Side-chain swaps in a nanobody against an LprI domain protein

The target is the lysozyme inhibitor LprI N-terminal domain-containing protein from Sphingomonadales.

Target sequence: MFILSLALLAASSTAPDPYICLGTTARAIAELREAGREPEARLLAAQSIWLDQVRPAVPGTADASLIEDARISRIDQPRRAFRRDLKRCLAQTPKPAK

Starting nanobody, numbered sequentially along the chain: QVQLVETGGGLVQAGGSLRLSCATSGFTLRDYIMGWYRQAPGKERELVASILRYGITAYADSVKGRFTISRDNAKNTISLEMNSLKPDDTAVYYCNIVGVGSRRPRNWGQGTQVTVSS

Every structure and binding outcome here is a computed prediction, with no experimental measurement behind it.

1. With the starting nanobody as the baseline, is D31I+I33W+L52F positive, negative or null for affinity? Prediction: negative, most likely. In the baseline, CDR1 residue D31 forms a salt bridge with target R74, and I33 rests against target Y19. In CDR2, L52 lies against target V58, L66 and D69. The variant cannot be placed reliably on the target. Lost charge or added bulk could be responsible, but the three swaps cannot be separated.

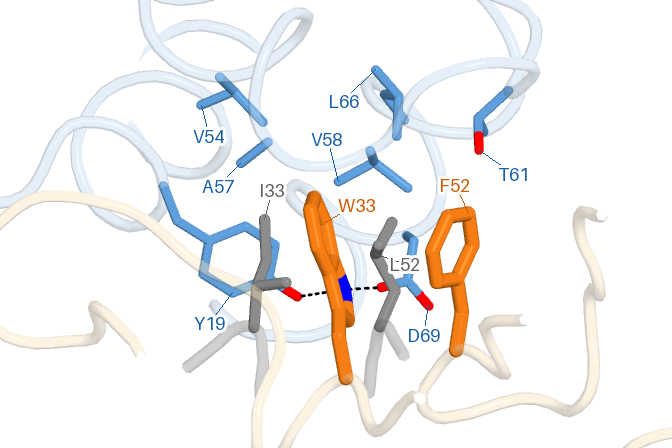
I33W+L52F near target Y19, V58, L66 and D69, with old side chains gray, new ones orange and target residues blue. The close-ups each come from a single predicted structure, whose polar contacts are dashed; only those that persist from model to model count as bonds in the text.

2. Would Y32F+I33K+T57I be a step backward for this binder? Prediction: yes, binding worsens. Binder Y32 only grazes target D17 and Y19, as binder T57 does target T61. No dependable model of the new contacts emerges. Putting a charged lysine where I33 meets the ring of target Y19 is a plausible cost, though that swap is not tested alone.

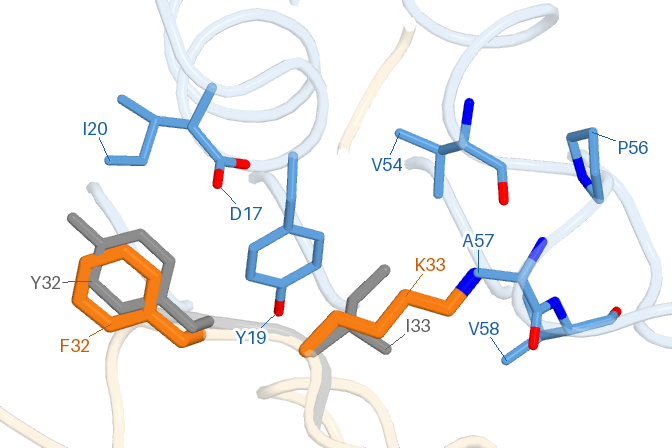
Y32F+I33K laid onto the baseline pose, near target D17, Y19, I20 and A57.

3. Would L52R leave the nanobody binding any differently from the baseline? Prediction: yes, more weakly. Arginine might seem a natural partner for target D69, but the leucine it replaces also touches the nonpolar target residues V58 and L66. The variant's placement is uncertain, and a long, charged side chain probably suits this largely hydrophobic patch poorly.

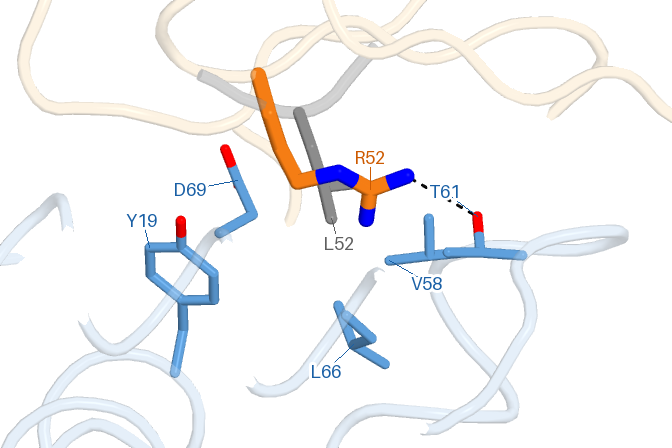
L52R with target Y19, V58, T61, L66 and D69.

4. May I ask whether L52N+R53F+T57I is bad news for binding? Prediction: yes, it's bad news. In CDR2, the hydrophobic L52 becomes polar, while R53, which lies against target S73 and makes a backbone hydrogen bond to target D69, becomes aromatic. Either could unsettle the loop's fit, but without a trustworthy bound model no single swap can be blamed.

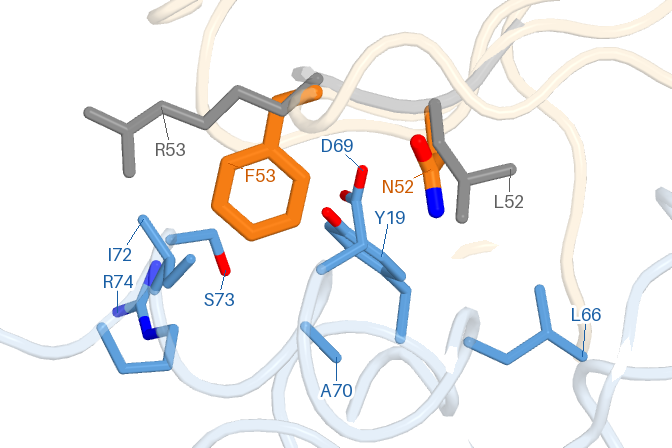
L52N+R53F laid onto the baseline pose, near target Y19, L66, D69 and S73.

5. What happens to affinity when Y32R is introduced into the binder? Prediction: affinity holds about steady. This CDR1 tyrosine only skims target D17 and Y19, so there may be little to lose. The variant's position is too uncertain to show whether arginine pairs with target D17, and the swap is not kept.

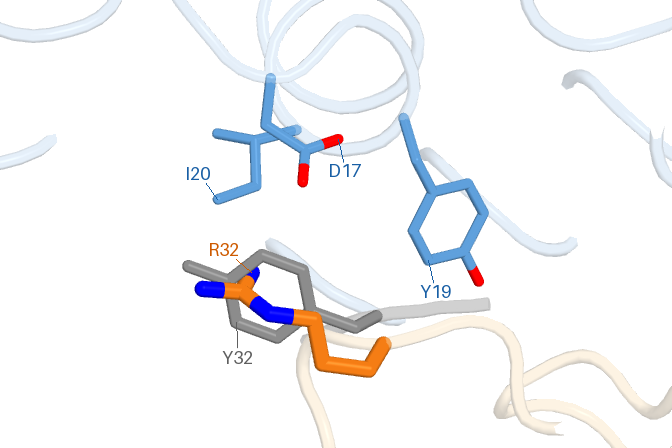
Y32R with target D17, Y19 and I20.

6. Would you rate G101H as positive, negative or null for affinity? Prediction: negative, most likely. G101 in CDR3 makes only glancing contact with target P18, and the histidine cannot be located with confidence. Glycine takes little room and allows unusual backbone angles, either of which the loop may need.

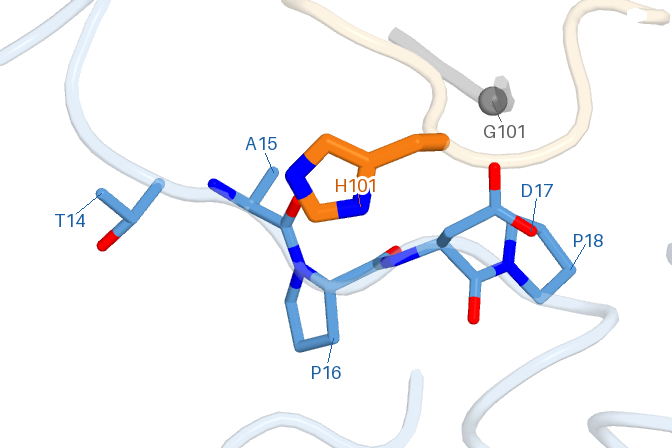
G101H laid onto the baseline pose, near target A15, P16, D17 and P18.

7. Would L52Y+R53S+T57S set this binder back? Prediction: yes, binding worsens. A bulky tyrosine replaces the leucine beside target V58 and L66, and a short serine replaces the arginine beside target S73. The new contacts are unresolved. Every variant that replaces binder L52 has fared worse, which suggests that leucine fits well, although only L52R isolates the position.

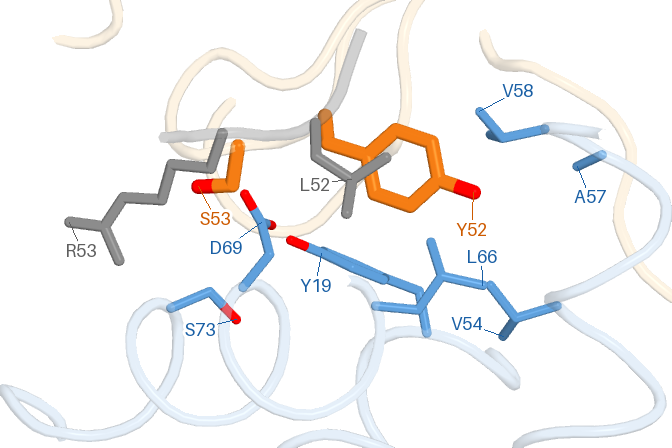
L52Y+R53S with target Y19, V58, L66, D69 and S73.

8. Would the nanobody bind any differently with V98M? Prediction: yes, more weakly. V98 in CDR3 sits against the small target residue A57. Methionine is also hydrophobic, but it is longer and more flexible and may fit this spot less neatly. There is no reliable model of the variant complex to confirm that.

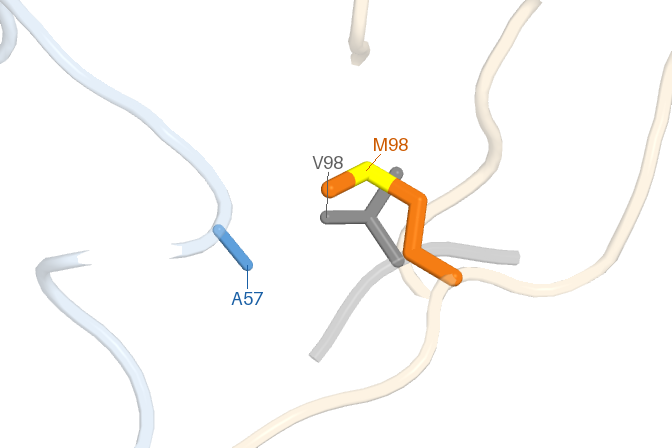
V98M with target A57.

9. Is G55S+A58K+G101H bad news for binding? Prediction: yes, it is. Binder G55 brushes target D69, and binder A58 nestles against target V58, where lysine would bring both length and charge. The variant has no clear bound arrangement. Because G101H is already unfavorable alone, the result says little about the other two swaps. The starting design remains the baseline.

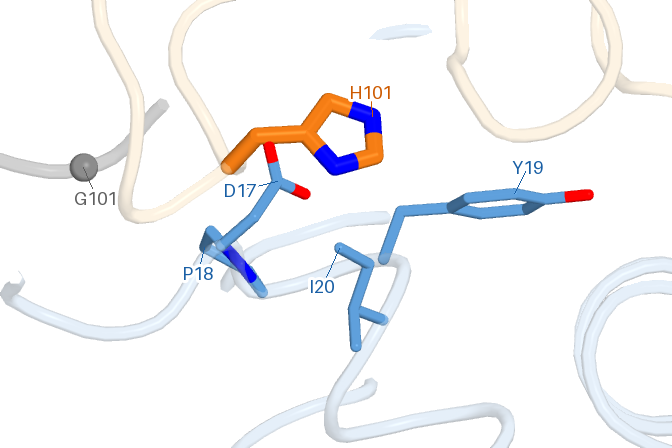
G101H laid onto the baseline pose, near target D17, P18, Y19 and I20.

10. What happens to affinity when V100L is introduced? Prediction: affinity rises sharply. Valine at this CDR3 position scarcely reaches target D17 and P18, whereas leucine, one carbon longer, settles against target P18 and V54. That extra reach probably lets it cover a hydrophobic patch. Elsewhere, binder D31, I56 and R103 gain contacts with target I20, V58 and D17, respectively. V100L joins the baseline.

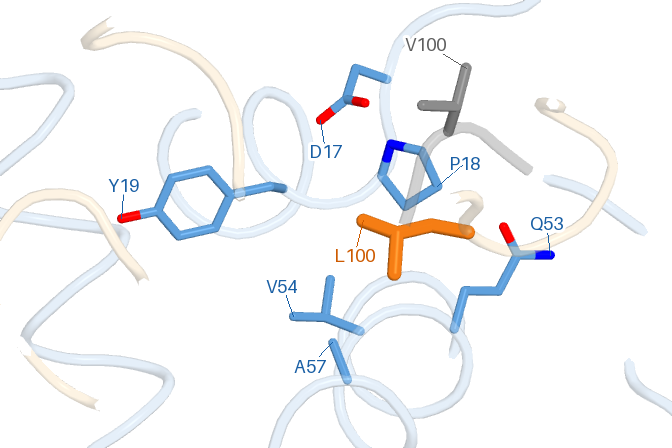
V100L with target D17, P18, Y19 and V54.

11. Is Y54L+I56S+V98I positive, negative or null for affinity? Prediction: negative, most likely. Binder L54 keeps tyrosine's contacts with target D69 and I72, trades target S73 for E68, and makes a backbone hydrogen bond to D69. Binder I98 reaches target V58 as well as A57. However, binder S56 only grazes target S65, where isoleucine lay against target V58, T61 and D69. The nanobody shifts, and although its L52 gains contacts, its D31 and Y32 lose their hold on target R74, I20 and D17. These losses seem to outweigh the gains.

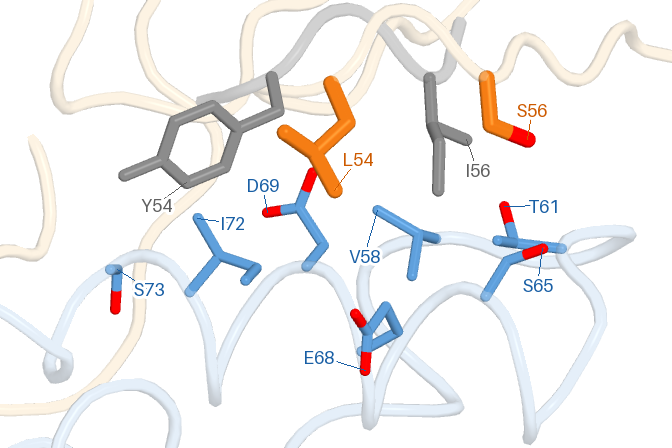
Y54L+I56S with target V58, T61, S65, E68, D69 and I72.

12. Would A58V be a step backward? Prediction: yes, binding worsens greatly. The alanine in CDR2 already touches target V58, and the swap adds two methyl groups close to the binder's backbone. No convincing bound arrangement is found, so crowding is an inference, but it also fits the poor result of the variant containing A58K.

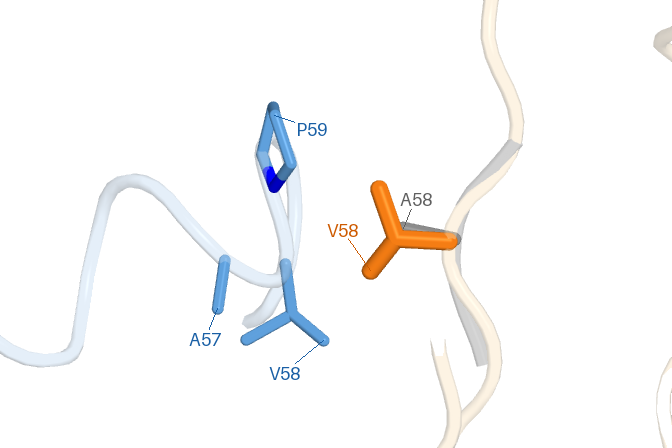
A58V laid onto the baseline pose, near target A57, V58 and P59.

13. Would D31Q make the nanobody bind any differently from the baseline? Prediction: yes, more weakly. Binder D31 lies against target I20 and forms a salt bridge with target R74. Neutral glutamine makes only faint contact with those two and with target Y19. The negative charge probably matters here, and polarity alone does not seem to replace it.

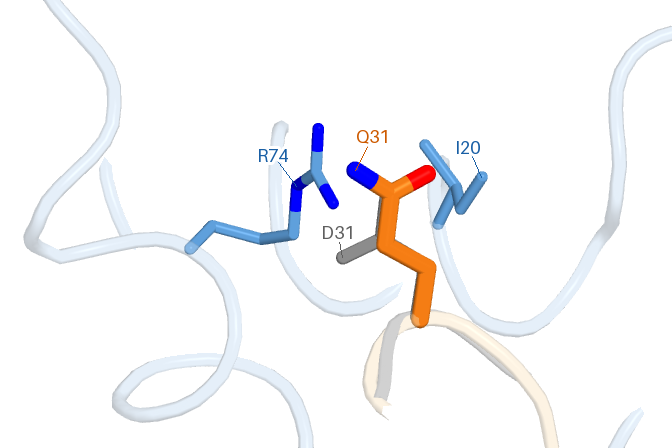
D31Q with target I20 and R74.

14. May I ask whether Y54F is bad news for binding? Prediction: no, it's good news. Without its hydroxyl, this CDR2 ring still lies along target D69, I72 and S73, and a backbone hydrogen bond to D69 appears. Binder R103 loses its packing and salt bridge with target D17, so the contacts do not fully explain the gain. A less polar ring may be more comfortable beside target I72. Y54F is carried forward.

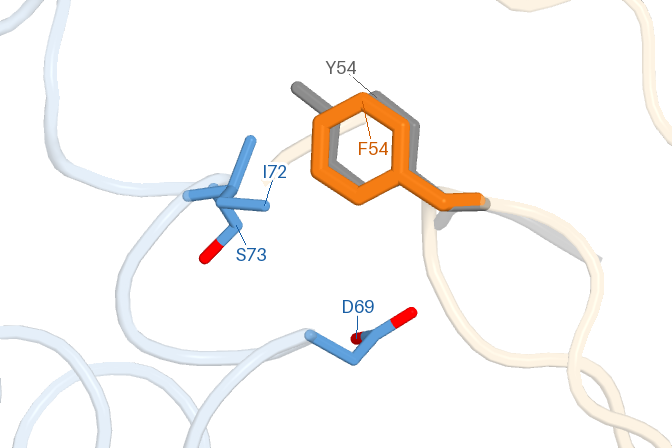
Y54F with target D69, I72 and S73.

15. What does L100S do to affinity? Prediction: affinity falls steeply. Serine forms a hydrogen bond to the backbone of target Q53 but gives up leucine's contacts with target P18 and V54. The nanobody shifts, its I56 leaving target V58 and its R103 meeting target A15. Together with the valine result, this suggests that position 100 needs both length and hydrophobic surface.

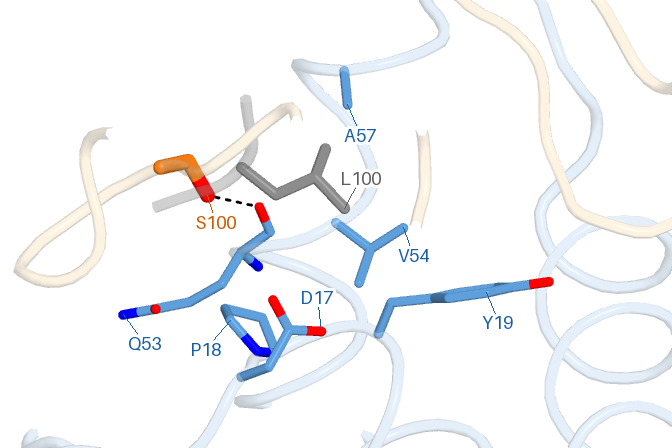
L100S with target P18, Q53 and V54.

16. Would you rate L29F+T57A+R106K as positive, negative or null for affinity? Prediction: positive, most likely. Binder positions 29 in CDR1 and 106 in CDR3 make no lasting target contact before or after, and position 57 just brushes target V58 either way. Binder V98 even loses its contact with target A57. The contacts do not explain the gain, and no single swap can take the credit. All three join the baseline.

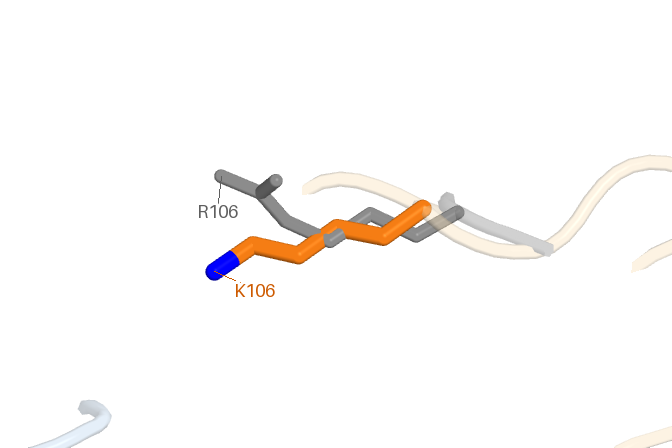
R106K, with no target residue close enough to be drawn.

17. Would F54V be a step backward for this binder? Prediction: yes, binding worsens. In the current baseline, the ring rests on target I72 and S73. Valine touches target D69 and I72, with a backbone hydrogen bond to D69, but misses S73. Binder R53 loses its hydrogen bond to the backbone of target S73, though it also escapes the nearby positive charge of target R74. Binder R103 regains its salt bridge with target D17. The ring's broad surface appears to be worth more than these improved charge interactions.

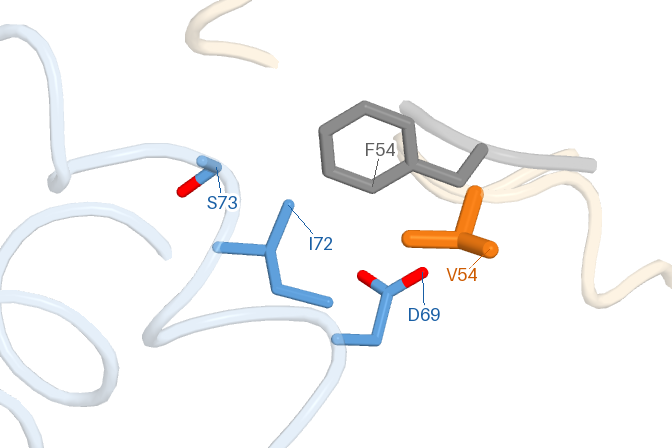
F54V with target D69, I72 and S73.

The best design overall is variant 16, which carries L29F+Y54F+T57A+V100L+R106K and is predicted to bind far better than the starting nanobody, with a confidently modelled interface.

Final sequence: QVQLVETGGGLVQAGGSLRLSCATSGFTFRDYIMGWYRQAPGKERELVASILRFGIAAYADSVKGRFTISRDNAKNTISLEMNSLKPDDTAVYYCNIVGLGSRRPKNWGQGTQVTVSS

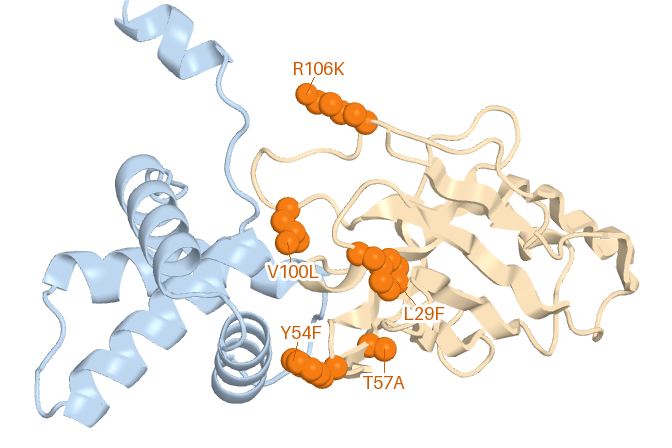
The whole final complex, with the target pale blue, the binder pale orange and side chains that differ from the start as orange spheres.

Against this target, the predictions favor hydrophobic side chains of closely matched size. In CDR3, leucine at binder position 100 reaches target P18 and V54, and does far better than valine or serine. In CDR2, they favor leucine at 52 against target Y19, V58, L66 and D69, phenylalanine at 54 against target I72 and S73, and a small alanine at 58 beside target V58. In CDR1, they favor aspartate at 31, paired with target R74. Binder I33, R53 and I56 also carry the modelled interface, though none is tested alone.

The predictions argue against arginine at binder position 52, extra bulk at 58, shorter side chains at 54 or 100, a neutral residue at 31, methionine at 98 and histidine at 101. They also discourage trading well-fitted hydrophobic contact for a new hydrogen bond or salt bridge.